# Side-chain changes in a minibinder against bis(5'-adenosyl)-triphosphatase

The target was bis(5'-adenosyl)-triphosphatase from Chloroflexota.

Target sequence: MSNLTTLECLVCRKHRGEVTVPGGLIFANDLISIYHAQLWGEEKDHYLGHFFVESNRHVPQLADLTEPEAQAIGLWTSRVAKALLQTEGVEHVYSFYIGDGVPHVHVHVIGRYPGAPREYWGPKVDDWPGAPRGGAAEIAEVADRLRAYLREQHGPGASRSEILSS

Starting minibinder: MDLLAMSDDEIIEAGRRDASVLEELYDAMARSADARGEDTHLARSEMRRRLMDMWRDVRDSGEADPVALNNVGWMFY

Predicted complex (target, then binder):
């Protein structure tokens, strides 16, 4: 897995615009990009308010981030968490790194809505049967609200074209 | 090939030759659960956990194509 090239990595391909996800790019700068999580396989929906803060560089392990990259990941994780609290009516935000399946640094940022039974608290909140879930259209709506909030608070960020040309 | 009838070991062996079998199994399990009215988010979580364990065994064998493994790993993103 650590030998995967940027041409082969699906996250790198997503960042280059070769793979499209619902809601598209939410924010990016020179070091990080933000997306909502996509639908998996033939699944009809996904947990709404599940975001990734991802390194732009193909970095396979959290420990391999440069200090500026680590700072940007931390900062934008916090900013996404605040955006979720302000726009989506969540009562708590979880953030975690796992990285088992995709060797490109991505940090999960996921909101917990009111009413989640305690047995579903934590990274497994997606298992909550009553969780708000949606397809591509509903994901795009959540992504649009987050994009608008982050743009208002911190500016529009870089476009995909600007990132690729750097 | 009836992936739903195969044991985990048989699936792991097939996955060493072609890791996309793991995604095919997931989709087959999901379609089967949906057809029975049993497609719950808990069931999907259990399916993913089972597949992640098999995916790790395929990865650790060193035999599978890394690109195919990465494509399947997308499910555990």
């Amino acid at each position: 897995m650590s030998n995967l090239t940027t041409l082969e990595c699906l996250v790198c391909r997503k960042h280059r615009g070769e793979v499209t996800v619902p809601g598209g790019l939410i924010f990016a700068n020179d070091l990080i990009s933000i997306y909502h999580a996509q639908l998996w396989g033939e699944e009809k929906d996904h947990y709404l308010g599940h975001f990734f803060v991802e390194s732009n560089r193909h970095v396979p392990q959290l420990a391999d981030l440069t200090e500026p990259e680590a700072q940007a990941i931390g900062l934008w994780t916090s900013r996404v968490a605040k955006a979720l609290l302000q726009t989506e009516g969540v009562e708590h935000v979880y953030s975690f790194y796992i990285g088992d399946g995709v060797p490109h640094v991505h940090v999960h940022v996921i909101g917990r809505y009111p009413g989640a039974p305690r047995e579903y608290w934590g990274p497994k909140v997606d298992d909550w049967p009553g969780a708000p879930r949606g397809g591509a259209a509903e994901i795009a709506e959540v992504a649009d609200r987050l994009r608008a909030y982050l743009r208002e608070q911190h500016g529009p960020g870089a476009s995909r074209s600007e990132i690729l040309s750097s | 090939m009836d992936l739903l009838a195969m044991s985990d070991d048989e699936i792991i062996e097939a996955g060493r030759r072609d890791a996309s079998v793991l995604e095919e199994l997931y989709d087959a399990m999901a379609r089967s659960a949906d057809a029975r009215g049993e497609d719950t988010h808990l069931a999907r979580s259990e399916m993913r956990r089972r597949l992640m364990d098999m995916w790790r065994d395929v990865r650790d064998s060193g035999e599978a194509d890394p690109v195919a493994l990465n494509n399947v790993g997308w499910m555990f993103y």

All structures and shifts in binding described here were computed, and none was measured.

## 1. R48Y

R48Y, in the binder's third helix, underperformed the starting design in silico. Neither molecule could be placed reliably on the target, so no contacts explained the cost of trading a positive charge for an aromatic ring. The starting design remained the running best.

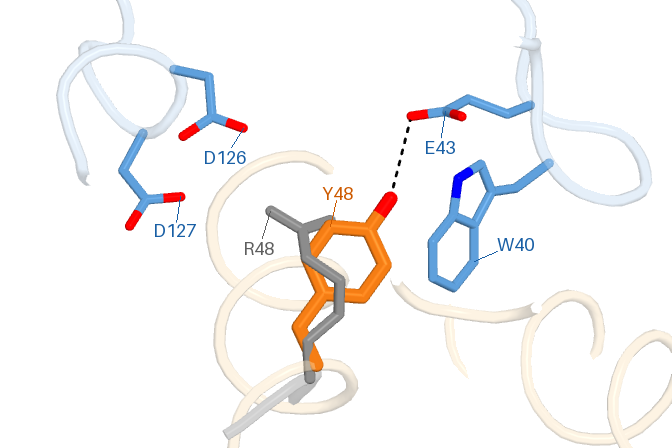
R48Y, with the old side chain in gray, the new one in orange and target residues W40, E43, D126 and D127 in blue. The close-ups each come from a single predicted structure, whose polar contacts are dashed; the text goes by what most predictions agree on, which may be fewer bonds.

## 2. W74G

With W74G in the fourth helix, predicted binding was greatly improved, and this variant became the running best. The binder now had a well-defined position, in which the backbone of G74 hydrogen-bonded to target W40. Most likely the bulky indole had kept the helix from approaching the target, and removing it let the backbone come close.

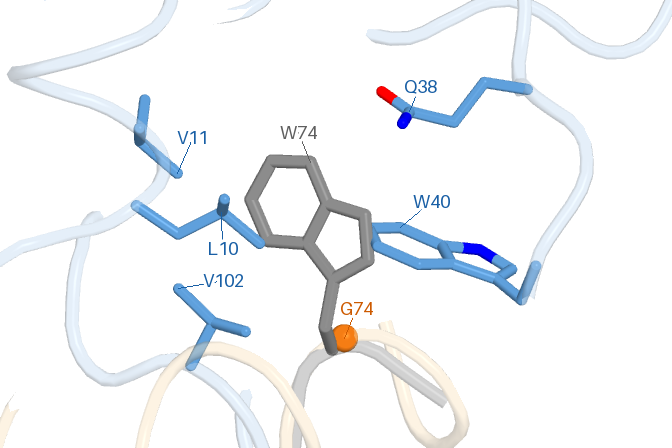
W74G among target residues L10, V11, Q38, W40 and V102.

## 3. E23L

E23L, in the second helix, left predicted binding essentially unchanged and was not kept. The glutamate had rested against target G41 and hydrogen-bonded to its backbone. Leucine preserved the contact without the bond, suggesting that this bond contributed little on its own.

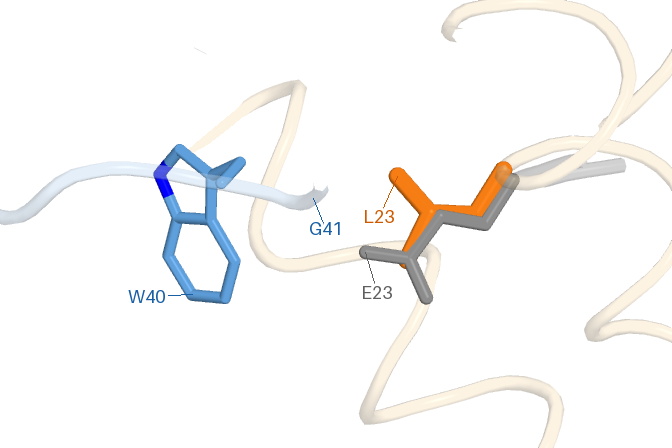
E23L beside target W40 and G41.

## 4. Y26E

The second-helix change Y26E was expected to hurt badly. The tyrosine had lain against target E43 and formed a hydrogen bond with it, whereas the variant had no dependable binding mode. Glutamate removed the ring and would have brought a negative charge toward an acidic loop, either of which could have been responsible.

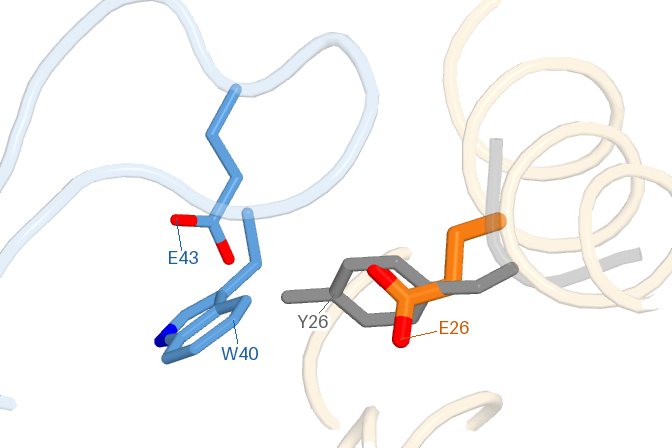
Y26E laid onto the earlier design's pose, with target W40 and E43.

## 5. R48G

R48G was far inferior by the score. In the running best, this third-helix arginine formed a salt bridge with target E43, and with glycine the binder's placement became uncertain. Losing the charge pair probably mattered, and glycine may also have loosened the helix.

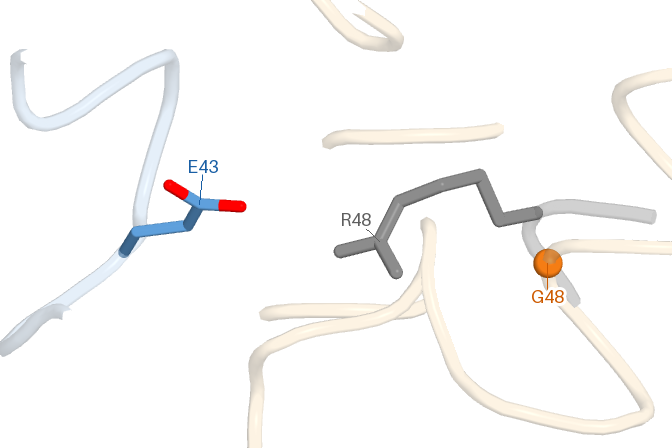
R48G next to target E43.

## 6. Y77F

Y77F, at the binder's C-terminus, sharply reduced predicted binding. The tyrosine had nestled among target L10, V11, W40, F52, V102 and H106, with hydrogen bonds from its side chain to target K14 and E54 and from its backbone to target H106 and H108. Phenylalanine lacks only the hydroxyl, yet it gave no reliable complex. I took this to mean that the pocket's charged residues favored a polar partner at the tip of the ring.

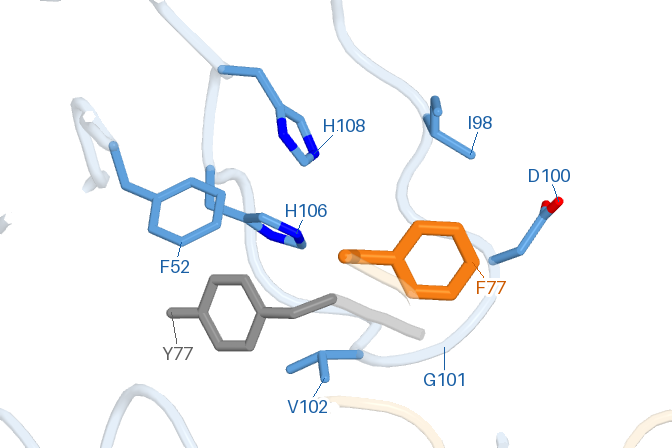
Y77F with target residues including F52, V102, H106 and H108.

## 7. P66H

In the fourth helix, P66H underperformed in silico. Proline had touched target E8, while histidine leaned on target L4. Binder L69 picked up a contact with target M1, but binder Y77 lost its packing against target L10 and W40. The helix may have shifted at the expense of the terminal tyrosine's fit.

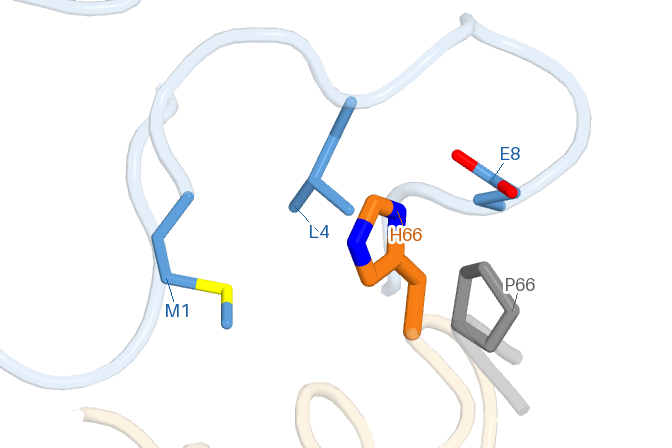
P66H near target M1, L4 and E8.

## 8. H41P

H41P, in the third helix, was superior by the score and joined W74G in the running best. Histidine had contacted target D127 and R133, hydrogen-bonding to R133 and the backbone of target D126. Proline gave up those bonds, stayed against D127 and R133, and also reached target P129. Elsewhere, binder D34 gained a salt bridge to target K44, while binder R44 lost contact with target E43. A compact, rigid ring seemed to suit this loop surface, though the new salt bridge may have contributed too.

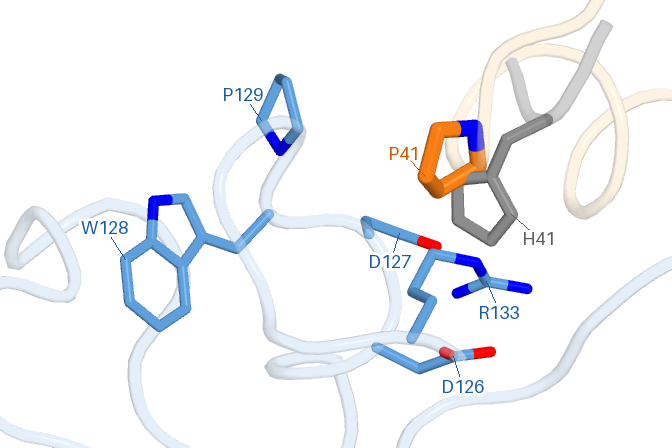
H41P against target D126, D127, W128, P129 and R133.

## 9. W55V

Predicted binding was much reduced by W55V in the third helix. The tryptophan had lain on target G101, and with valine no convincing arrangement of the two proteins emerged. Glycine leaves its backbone open to a broad, flat ring, and a short, branched side chain probably could not reach that surface.

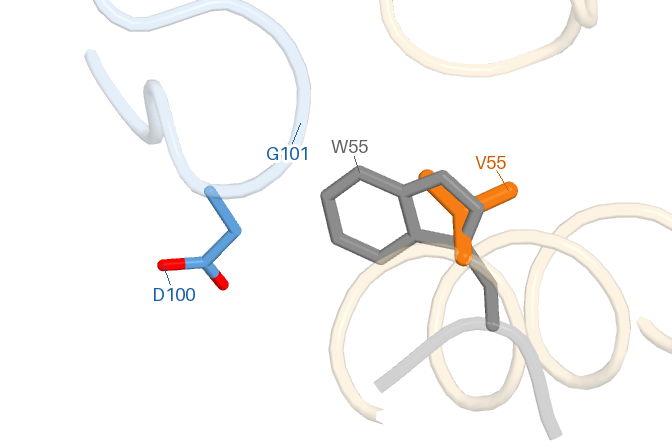
W55V beside target D100 and G101.

## 10. Y77L

The C-terminal change Y77L was expected to hurt. Leucine still met target F52, V102 and H106, but lost the tyrosine's contacts with target L10, V11 and W40 and all its hydrogen bonds. This again suggested a pocket that favored a hydroxyl-bearing ring. The contacts did not explain why leucine cost less than phenylalanine had, and the two were compared with different running bests.

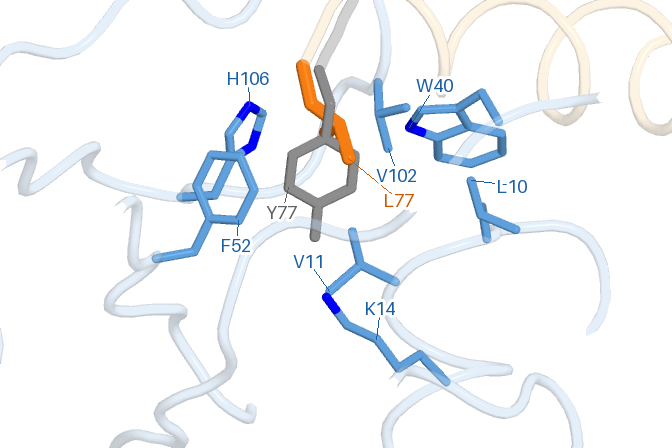
Y77L among target L10, V11, K14, W40, F52, V102 and H106.

## 11. D27N

D27N, in the second helix, came out about level by the score and was not carried forward. Both side chains sat against target G41 and E42 and hydrogen-bonded to the E42 backbone. Asparagine removed the close approach of like charges at E42, while binder M75 lost contact with target W40. These effects may have cancelled, or both may have been small.

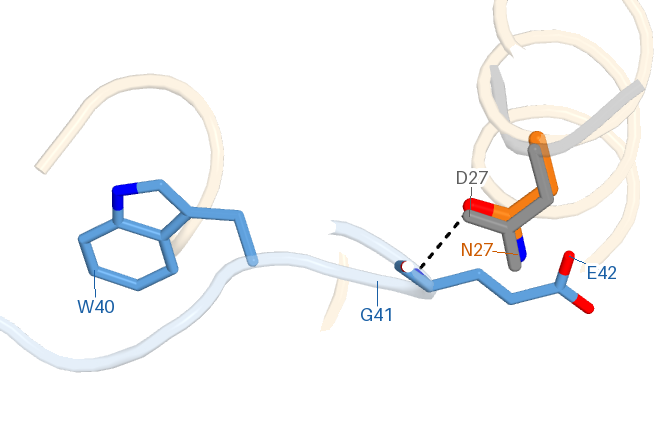
D27N alongside target W40, G41 and E42.

## 12. D9E

Predicted binding was about the same after D9E in the first helix, so the aspartate stayed. Neither residue made a lasting contact with the target, and lengthening the side chain without altering its charge apparently mattered little.

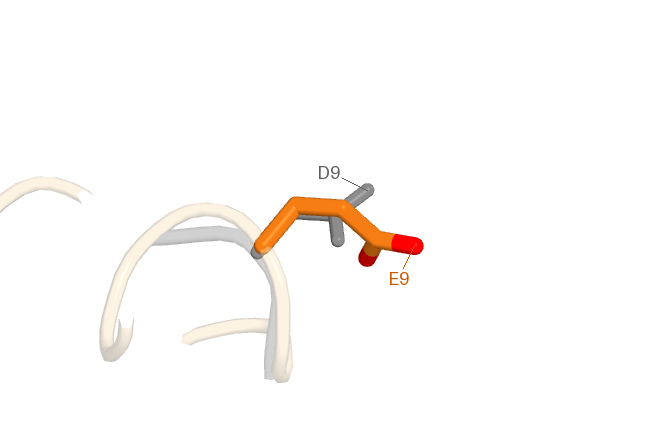
D9E, with no target residue near enough to be drawn.

## 13. P41D

P41D underperformed the running best by a wide margin in silico. Aspartate kept the contacts with target P129 and R133 and formed a salt bridge to R133, but it no longer touched target D127 and lay near the negative charge of target D45. Binder E23 also let go of target G41, and binder P66 of target E8. Repulsion in this acidic neighborhood, together with the loss of proline's shape, probably outweighed the new charge pair.

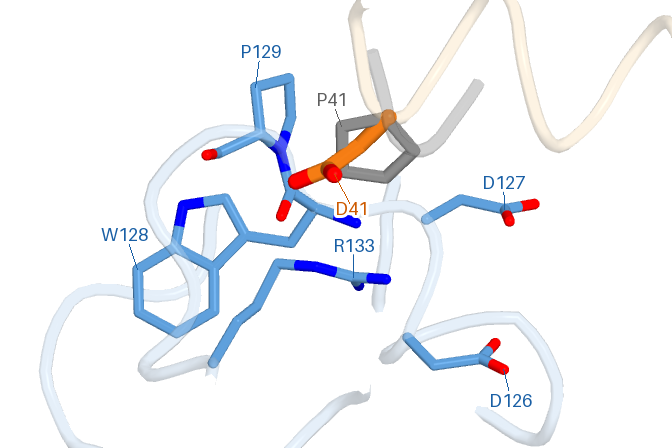
P41D with target D126, D127, W128, P129 and R133.

## 14. G74A

G74A, in the fourth helix, was expected to hurt severely. Alanine pressed against target W40, replacing glycine's backbone hydrogen bond to that residue. Binder E23 lost its hold on target G41, and binder L69 gained a contact with target M1. Even a methyl group seemed enough to displace the binder, consistent with tryptophan's poor showing here.

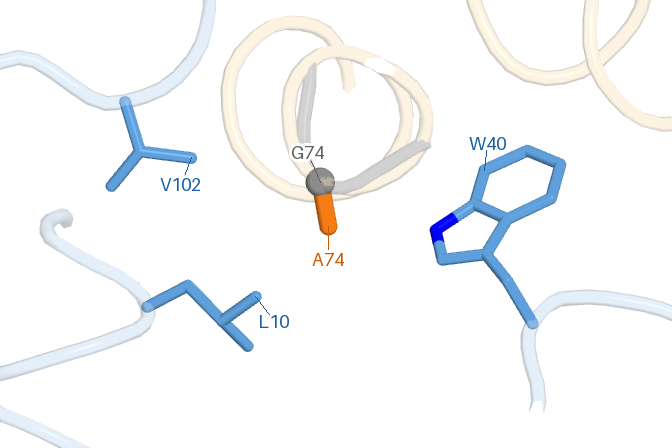
G74A near target L10, W40 and V102.

## 15. R48K

R48K outperformed the running best in silico and was carried forward. By this stage the third-helix arginine formed salt bridges with target E43 and D126, whereas lysine paired with E43 alone, so the contacts did not account for the gain. Lysine's smaller charged group may simply have fitted more comfortably. Alongside the tyrosine and glycine variants, the result suggested a preference for positive charge at this position.

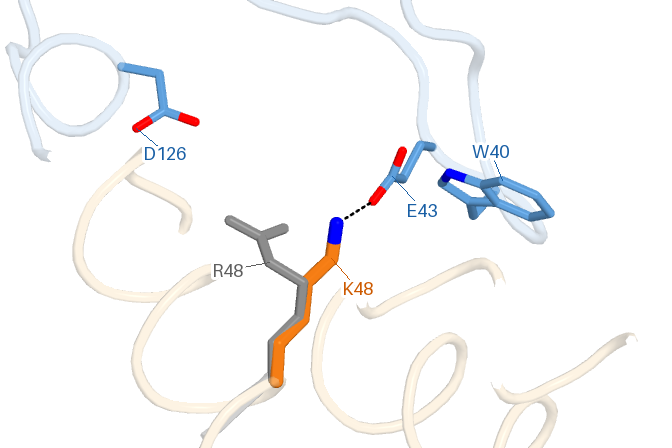
R48K with target W40, E43 and D126.

## 16. N70D

The fourth-helix change N70D was inferior by the score. Like asparagine, aspartate contacted target L4, C9 and L10 and hydrogen-bonded to the L10 backbone. It added a salt bridge to target R13, and binder Y77 gained a contact with target E54, so the decline was not evident from the contacts. One possibility was the cost of stripping water from a charged group in a close-fitting site.

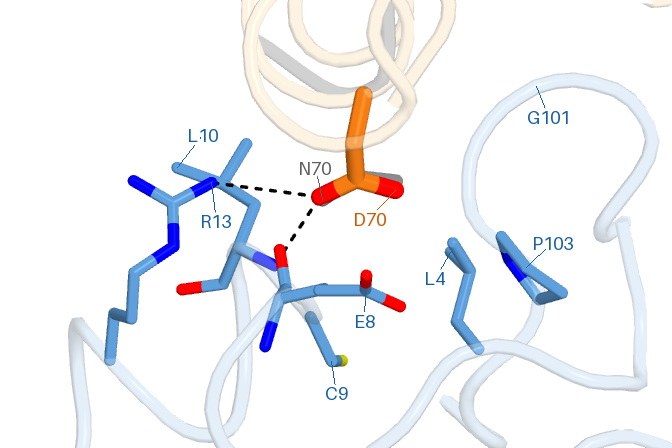
N70D among target residues including L4, C9, L10 and R13.

## The overall best design

The best design combined W74G, H41P and R48K. It was far superior to the start by the score, and its interface was predicted with confidence.

Final sequence: MDLLAMSDDEIIEAGRRDASVLEELYDAMARSADARGEDTPLARSEMKRRLMDMWRDVRDSGEADPVALNNVGGMFY

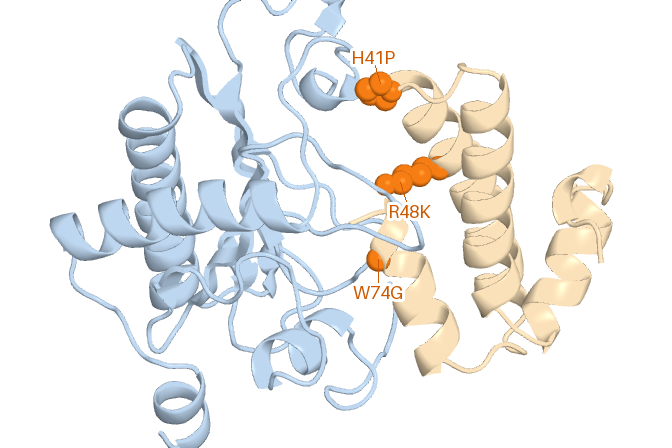
The whole final complex, with the target in pale blue, the binder in pale orange and the side chains that differ from the start as orange spheres.

## What this target wants from a binder

The predictions favored tyrosine at binder position 77, with its ring in the pocket around target F52 and V102 and its hydroxyl bonded to target K14 and E54. They favored glycine at position 74, where the backbone approached target W40, and a broad tryptophan ring at 55 over target G101. Against the target's N-terminal stretch, proline was preferred to histidine at binder position 66, and neutral asparagine to aspartate at 70.

Target E43 was best served in the models by binder Y26 and a positive residue at 48, with lysine ahead of arginine. At binder position 41, proline best suited the surface formed by target D127, P129 and R133. Binder positions 9, 23 and 27 each tolerated the one substitution tried.

The predictions argued against adding bulk at binder position 74, trimming the aromatic residues at 26, 55 and 77, removing the charge at 48, or placing an acid at 26, 41 or 70. At 41 and 70, predicted binding fell even though the acid gained a salt bridge, so a new charge pair was worth judging only together with its surroundings.